Residue-by-residue notes on a nanobody against Tissierellia HemY

The target is the heme biosynthesis protein HemY from Tissierellia bacterium, possibly one domain of it, and the binder is a nanobody (VHH). Residue numbers simply count along each chain as shown.

Target sequence: MLINTTKETVDEIKKVIEEYPEEGSCVRIFLAGMGCSGPAFGLALDERGEKDLYYESEGQGFVMESSFYEEYGDFNIEYADGGYIVRPVNAPAAFNGCASCAGGCN

Starting nanobody: QVQLQESGGGLVQAGGSLRLSCAASGSNISRYSVGWYRQAPGKEREFVAGISRIGTTDYADSVKGRFTISRDNDTVYLQMNSLKPEDTAVYYCAARRVELGSSPERRPYWGQGTQVTVSS

Predicted complex (target, then binder):
């Protein structure tokens, strides 16, 4: 498992960890939802569990379930404009067009 | 997204006991801090007890020594002993975690609630 990120992104994450010390010192990558462009991913504070893969990038620990990694692979994580961009390294280009959404796309 | 369901409510006489359960579908409840809240008619919803992902507990002063929150891999429990008529309320479980994003916060996912009625 590899997680590509930046020092700037990790600096923002560390601020949140220090504000919520009981929530964990690792960042979990999870499936936040399914959009018209495919899966949307999010980040949450957590600790490493038994079924987790662990990787340290820029001095920050990241976790995801091994089954999640088998499905989505490595990730790029970047903080920009007050938010986090979380994308699989090998994901197709995202856009708002979709052939499989029945009337739900805007 | 996690969906929660409470169970174990009912009618009990003062001094009696009940055990509430909170289970999740759609996600693993073990990844969340879980709290029990209650709301009596005409009152605001209030905190009762909470348990972190690693088992750290916290209690409202009004229930300390009478209620015990606990968890296993897929269920969170609230053991309620020495019940009083003042404990009568709808009890809700809520699951929380800190998600990074536009505004990091401990946003709750609520259950549907279970009625607890304590008769005098």
């Amino acid at each position: 498992m590899l997680i590509n990120t930046t020092k700037e992104t990790v600096d923002e994450i560390k601020k949140v960890i220090e504000e919520y010390p009981e929530e964990g010192s690792c960042v979990r990558i999870f499936l936040a939802g399914m959009g018209c462009s495919g899966p949307a991913f999010g980040l949450a504070l957590d600790e490493r569990g038994e079924k987790d893969l662990y990787y340290e990038s820029e001095g920050q620990g990241f976790v995801m379930e091994s089954s999640f990694y088998e499905e989505y692979g490595d990730f790029n994580i970047e903080y920009a404009d007050g938010g986090y961009i979380v994308r699989p390294v090998n994901a197709p280009a995202a856009f708002n067009g979709c052939a499989s959404c029945a009337g739900g796309c805007n | 997204q996690v969906q929660l369901q409470e169970s174990g409510g009912g009618l009990v006489q003062a001094g009696g006991s009940l055990r509430l359960s909170c289970a999740a579908s759609g996600s693993n409840i073990s990844r969340y801090s879980v709290g029990w809240y209650r709301q009596a008619p005409g009152k605001e919803r209030e905190f009762v007890a909470g348990i972190s992902r690693i088992g750290t507990t916290d209690y409202a002063d009004s229930v300390k020594g009478r209620f015990t929150i606990s968890r296993d891999n897929d269920t969170v429990y609230l053991q309620m002993n020495s019940l009083k008529p003042e404990d009568t309320a709808v009890y809700y479980c809520a699951a929380r975690r800190v998600e990074l994003g536009s505004s990091p916060e401990r946003r709750p996912y609520w259950g549907q609630g279970t009625q607890v009625t304590v008769s005098s």

The structures and the effects on binding described here all come from computation; treat them as a prediction model's reasonable guesses, since none of it was measured.

The first step made the replacements V98N/E99M in CDR3 of the binder. Within the binding region, this pair was predicted to disfavor binding to the target strongly. In the parent, the binder's V98 lay against the target's Y20, E23 and L45 and shared a backbone-to-backbone hydrogen bond with L45, while E99 rested on F30. The variant's own contacts could not be placed reliably. A likely factor is that asparagine put a polar group where valine had been greasy, but the two changes came together, so the share due to E99M is unknown. The starting design remained the parent.

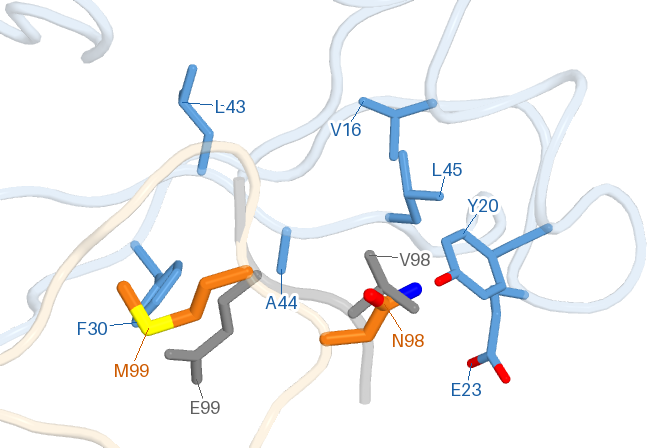
Close-up of V98N/E99M, with the old side chains in gray, the new ones in orange and the target's V16, Y20, E23, F30, L43, A44 and L45 in blue. Only one of the repeated predictions is pictured each time, with dashes for its possible hydrogen bonds; the description keeps to bonds found in a majority of the models.

The next step paired R31F in CDR1 with G101S in CDR3. The two replacements were predicted to render the binder neither more nor less potent at binding the target. R31 had formed a salt bridge with the target's E65 and lain across both E65 and R28, whose positive charge sat close to its own. F31 gave up the salt bridge and kept only the contact with E65. S101 made the same marginal contact with G82 and Y84 that G101 had, and the binder's I54 now reached E47. Losing an ion pair while also removing a like-charge clash may have roughly balanced out. Neither change was carried forward.

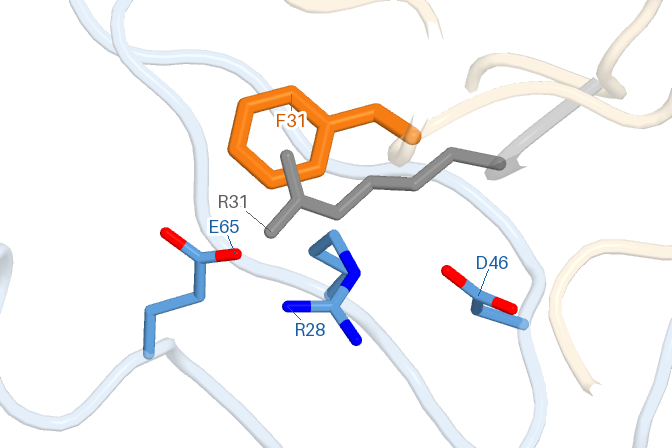
Close-up of R31F, with the target's R28, D46 and E65 drawn.

L100D/P104Q came next, both in CDR3. Incorporating this pair was predicted to reduce affinity by a large margin. L100 is the binder residue most deeply involved with the target: it touched I13, V16, V27, L43, L45 and Y84, and its backbone paired with that of L43. P104 sat against V16, and its backbone hydrogen-bonded to Y20. No trustworthy new contacts could be read for the variant. The plainest inference is that a charged aspartate is a poor match for so hydrophobic a pocket, though P104Q may have added to the damage. The parent was unchanged.

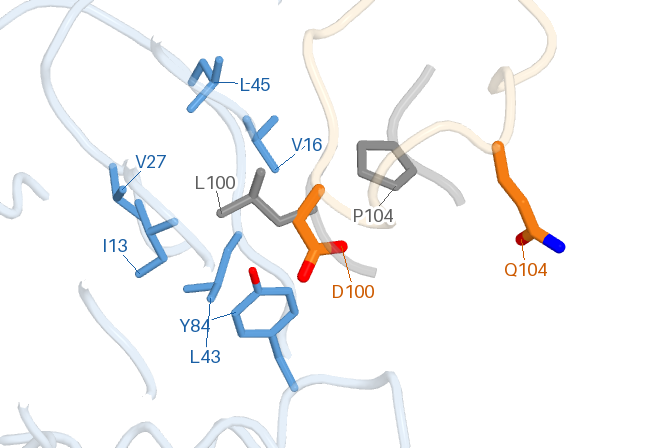
Close-up of L100D/P104Q, with the variant laid onto the earlier design's pose and the target's I13, V16, V27, L43, L45 and Y84 drawn.

Then S33W in CDR1 was combined with V98T in CDR3. Within the binding region of the binder, the pair was predicted to disfavor binding to the target. S33 had only grazed the target's E23, whereas V98 had its full set of contacts with Y20, E23 and L45. The new arrangement was too uncertain to interpret. Threonine is close to valine in size but carries a hydroxyl, so added polarity may have hurt at 98; equally, the much bulkier tryptophan may have been hard to fit at 33. The step doesn't separate them, and the parent stayed in place.

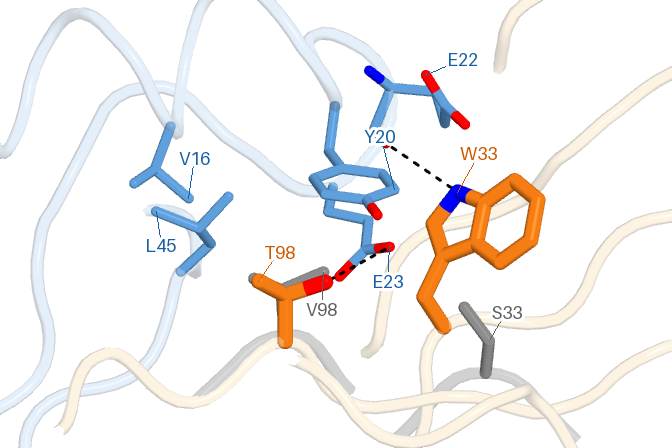
Close-up of S33W/V98T, with the target's V16, Y20, E22, E23 and L45 drawn.

R31K was tested alone. It was predicted to render the binder less potent at binding the target. On paper this is a gentle replacement, since lysine keeps the positive charge that R31 used to pair with E65. The predicted position of K31 was not dependable, so it can't be said whether that salt bridge survived. One plausible reading is that lysine still brought a positive charge near the target's R28 but lacked arginine's broad, flat end group for lying against R28 and E65. R31 was retained.

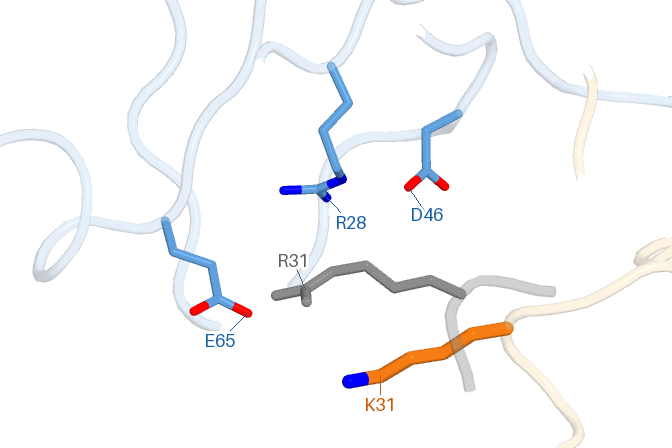
Close-up of R31K, with the target's R28, D46 and E65 drawn.

The following step joined S33H to V98N. Incorporating these two replacements was predicted to reduce affinity sharply. Asparagine was back at 98, this time with a different partner, and once more it replaced a valine that touched Y20, E23 and L45. The histidine took over from a serine that had made only slight contact with E23. Neither new side chain could be placed with confidence. Polarity at 98 is again a reasonable suspect, but S33H was never tried alone. The starting design was still the parent.

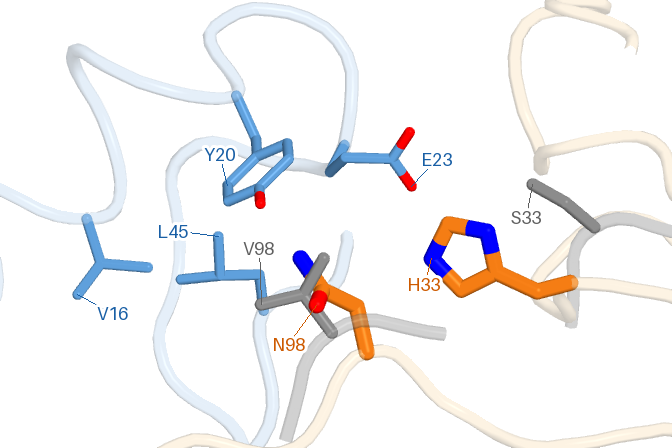
Close-up of S33H/V98N, with the target's V16, Y20, E23 and L45 drawn.

L100A/S102T returned to the middle of CDR3. Within the binding region, this pair was predicted to disfavor binding to the target by a wide margin. Alanine is hydrophobic, like leucine, but far smaller. S102 had only a glancing contact with the target's G82, so it had less to lose. The variant's contacts were unclear, yet the likely explanation is that alanine left much of the space among I13, V16, V27, L43, L45 and Y84 unfilled. S102T may also have contributed. Neither replacement was kept.

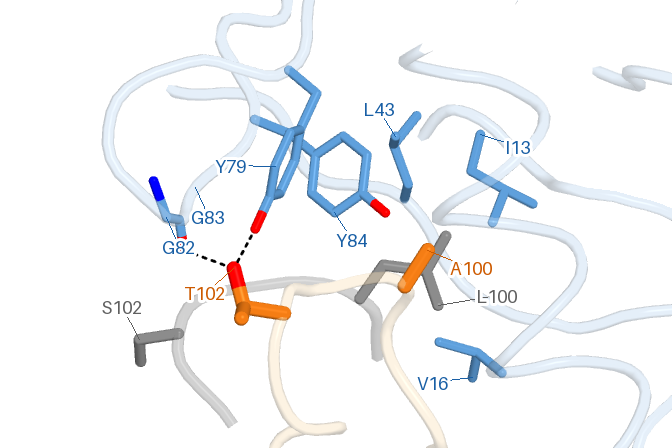
Close-up of L100A/S102T, with the target's I13, V16, L43, Y79, G82, G83 and Y84 drawn.

Next came V98P/G101T. The pair was predicted to render the binder much less potent at binding the target. V98 did two jobs in the parent: its side chain covered Y20, E23 and L45, and its backbone bonded to the backbone of L45. Proline is nonpolar, so polarity can't be blamed here. It does lack the backbone N–H of other residues and it stiffens the chain, either of which could have upset the strand-like pairing. G101T added bulk beside G82 and Y84, and its share is unknown because the new pose was not reliable. The parent held.

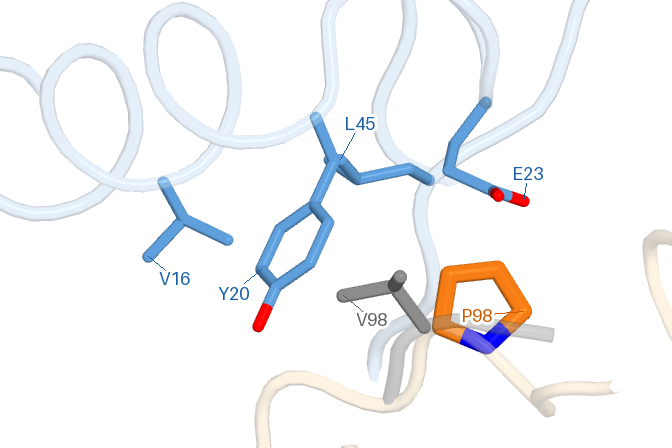
Close-up of V98P, with the target's V16, Y20, E23 and L45 drawn.

I29L was a single replacement in CDR1. Incorporating it was predicted not to alter affinity. Neither I29 nor L29 had a steady contact with the target, and the two side chains are the same size and equally greasy. The one difference noted nearby was that R31 no longer lay against E65. A quiet result is what one might expect from a conservative change away from the interface. I29 was kept.

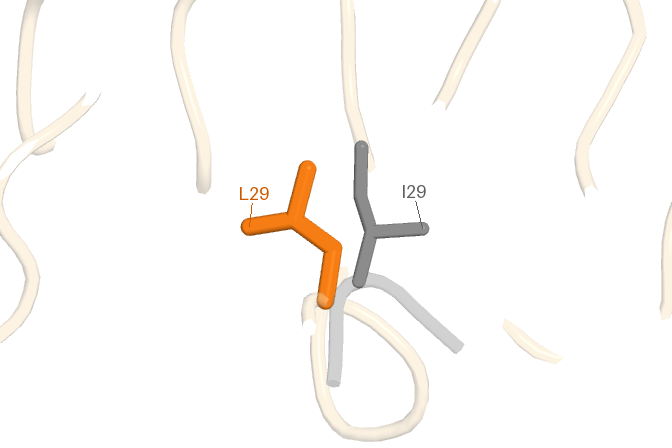
Close-up of I29L, where no target residue is close enough to be drawn.

R31F was then made on its own, without G101S. Within the binding region of the binder, it was predicted to favor binding to the target. This time F31 lay against both R28 and E65, although the salt bridge with E65 was gone. Elsewhere, the binder's E105 moved against V16 and Y20, and also close to E19, which carries the same charge. A fair inference is that an aromatic ring could cover R28 and E65 without placing a positive charge beside R28. The earlier pairing with G101S had come out level, so either that serine held it back or the prediction is a little unsteady. F31 became part of the parent.

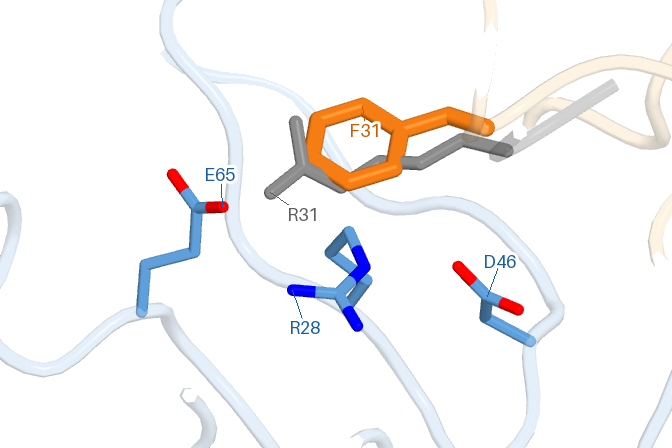
Close-up of R31F, with the target's R28, D46 and E65 drawn.

E99F was tried on this new parent. It was predicted to render the binder less potent at binding the target. E99 rested on the target's F30, so a phenylalanine might have been expected to stack there happily. The placement of F99 was not reliable, and the contacts don't explain the loss. What can be said is that more hydrophobic surface at this spot was not predicted to help. E99 stayed.

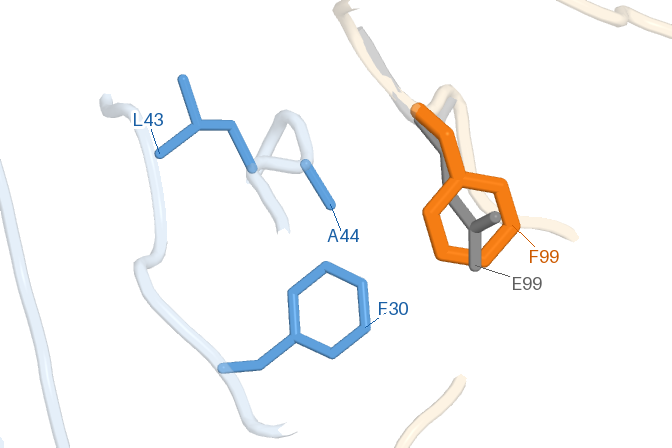
Close-up of E99F, with the target's F30, L43 and A44 drawn.

F31M/G101V followed. Incorporating the pair was predicted to reduce affinity. M31 kept only a faint contact with R28 and lost the one with E65, while V101 touched Y84 as lightly as G101 had. E105 also lost its contacts with V16 and Y20. Methionine is hydrophobic but narrow and flexible, so it probably covered R28 and E65 less well than the flat ring of F31. The contribution of G101V can't be separated. The parent kept F31 and G101.

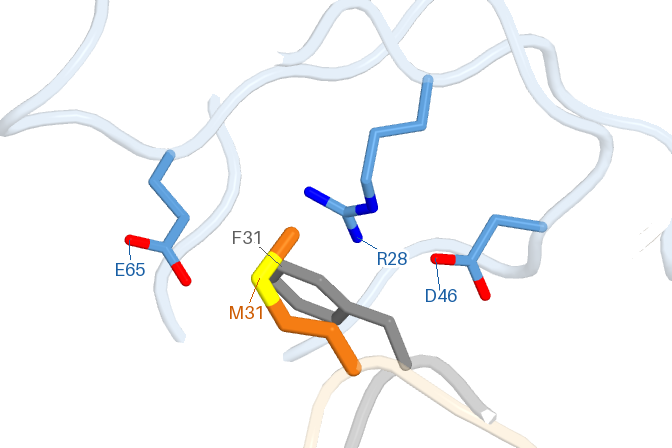
Close-up of F31M, with the target's R28, D46 and E65 drawn.

R53K/I54K changed two neighbors in CDR2. Within the binding region, the pair was predicted to favor binding to the target. R53 had paired with the acidic E23 and D46 and hydrogen-bonded to the backbone of E23. K53 kept the salt bridge with D46 and the bond to E23's backbone, added one to the backbone of L45, and gave up the salt bridge with E23. I54 had no steady contact, whereas K54 lay against E47. P104 regained V16 as E105 withdrew. Positive charge facing an acidic stretch is the likely benefit, though the two lysines were not tested apart. Both were carried forward with F31.

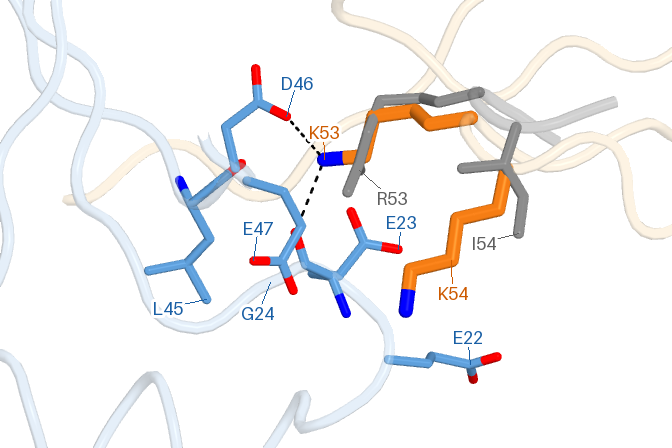
Close-up of R53K/I54K, with the target's E22, E23, G24, L45, D46 and E47 drawn.

L100I/P104I was the next step. The two replacements were predicted to render the binder less potent at binding the target. I100 kept the backbone pairing with L43 and its contacts with V16, L43, L45 and Y84, but lost I13 and V27. I104 touched V16 and Y20, one more residue than P104 had. The salt bridge between the binder's R106 and the target's E23 disappeared. Isoleucine is as hydrophobic as leucine but branches differently, so it may have filled the pocket less completely. P104I could also have played a part. L100 and P104 remained.

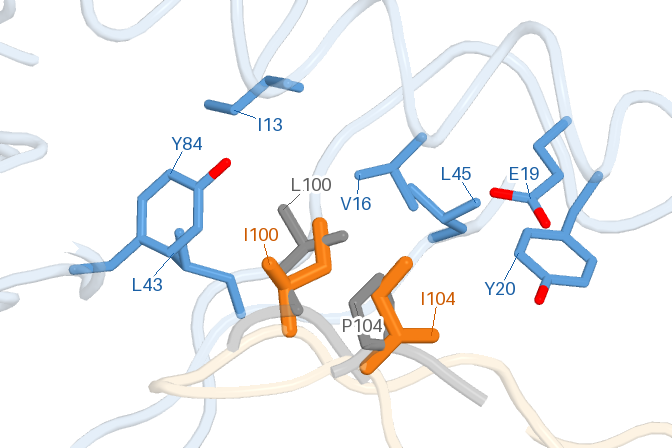
Close-up of L100I/P104I, with the target's I13, V16, E19, Y20, L43, L45 and Y84 drawn.

Then S30R in CDR1 was paired with S102V in CDR3. Incorporating them was predicted to boost affinity. S30 had no steady contact with the target, while R30 formed a salt bridge with E65, the residue that lost its charged partner when R31 became F31. V102 gave up the slight contact S102 had with G82. E105 returned to Y20, now with a hydrogen bond, though again near the like-charged E19. The new ion pair is the most visible gain, but S102V can't be ruled out as a contributor. Both replacements joined the parent.

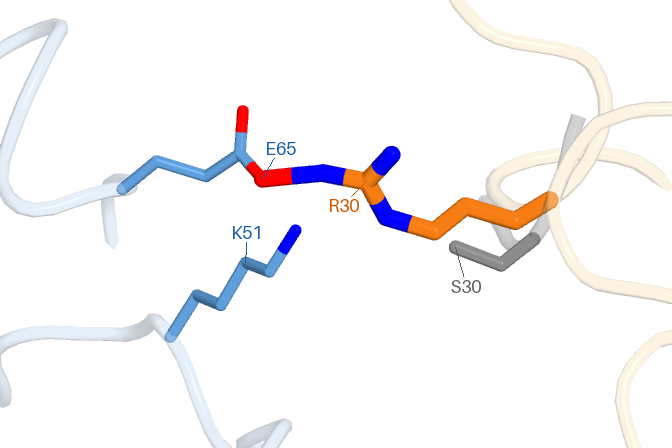
Close-up of S30R, with the target's K51 and E65 drawn.

Y32F/P104A was tested on that design. Within the binding region of the binder, the pair was predicted to disfavor binding to the target. Neither Y32 nor F32 had a steady contact, and P104 had none in this parent either; A104 merely brushed Y20. The contacts therefore don't account for the drop. Alanine allows a looser chain than proline, so a less well-held CDR3 loop is possible, as is an effect from the tyrosine's lost hydroxyl. The parent was left alone.

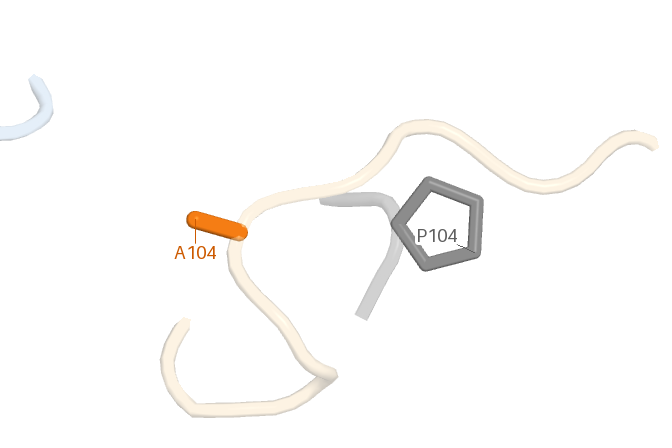
Close-up of P104A, with the old binder laid onto the new pose and no target residue close enough to be drawn.

E99R reversed the charge at 99. It was predicted to render the binder less potent at binding the target. R99 still lay against F30, so that contact was not what went missing. Instead, the binder's R97 now sat close to the target's R28, and E105 lost its contacts with Y20. Adding positive charge to a part of CDR3 that already has R97, near a positive target residue, is a plausible cause. E99 was retained.

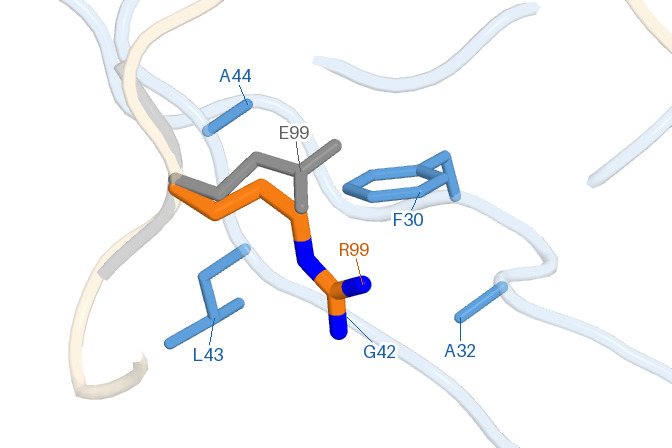
Close-up of E99R, with the target's F30, A32, G42, L43 and A44 drawn.

R96T/P104A put alanine at 104 again, with a different partner. Incorporating the pair was predicted to reduce affinity. R96 and T96 both lacked a steady contact with the target. A104 gained one with V16, but E105 lost its hydrogen bond and its contact with Y20. A shift in the loop around 104 and 105 could explain this, although R96T may have mattered too. The parent was not changed.

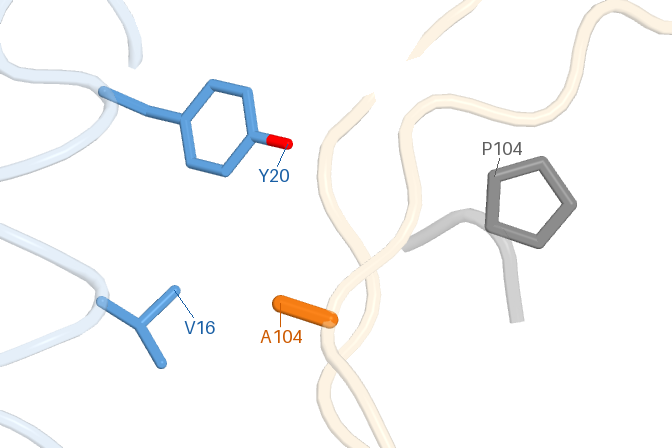
Close-up of P104A, with the old binder laid onto the new pose and the target's V16 and Y20 drawn.

The overall best was therefore the design carrying S30R/R31F/R53K/I54K/S102V, predicted to bind far better than the starting nanobody. In its final model, K54 forms a salt bridge with E47.

Final nanobody: QVQLQESGGGLVQAGGSLRLSCAASGSNIRFYSVGWYRQAPGKEREFVAGISKKGTTDYADSVKGRFTISRDNDTVYLQMNSLKPEDTAVYYCAARRVELGVSPERRPYWGQGTQVTVSS

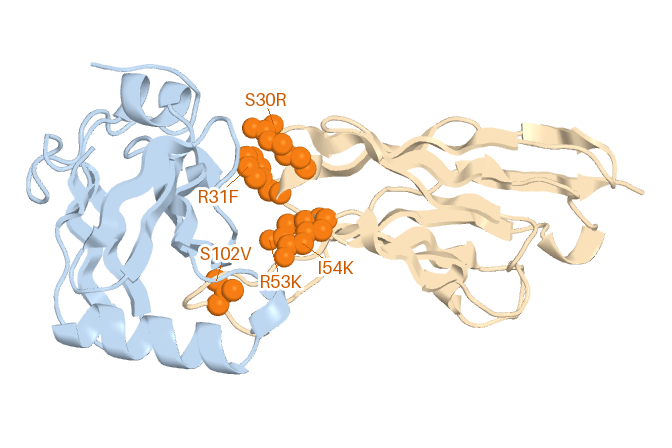
The whole final complex, with the target in pale blue, the binder in pale orange and the side chains that differ from the start shown as orange spheres.

As for what this target wants, the predictions favor a hydrophobic center in CDR3 ringed by positive charge. Position 100 should be leucine: aspartate, alanine and isoleucine all came out worse, each alongside a second change, which fits a greasy pocket that needs filling. Position 98 favors valine, with asparagine, threonine and proline all losing in pairs. Position 31 favors a flat aromatic such as phenylalanine over R28 and E65; lysine lost alone, and methionine lost alongside G101V.

Around that center, the target's acidic residues call for basic partners: R30 for E65, K53 for D46, K54 for E47 and R106 for E23. The first three arrived in paired steps, and R106 was never varied, so their individual worth is an inference. Keep E99, since phenylalanine and arginine each lost there alone. Keep P104 too, more cautiously, because every replacement there came with another change. Avoid polar or undersized side chains at 100, polar ones or proline at 98, and extra positive charge at 99 near R28. Nothing tried at G101 gave a gain, but it was never changed alone, so that position remains open.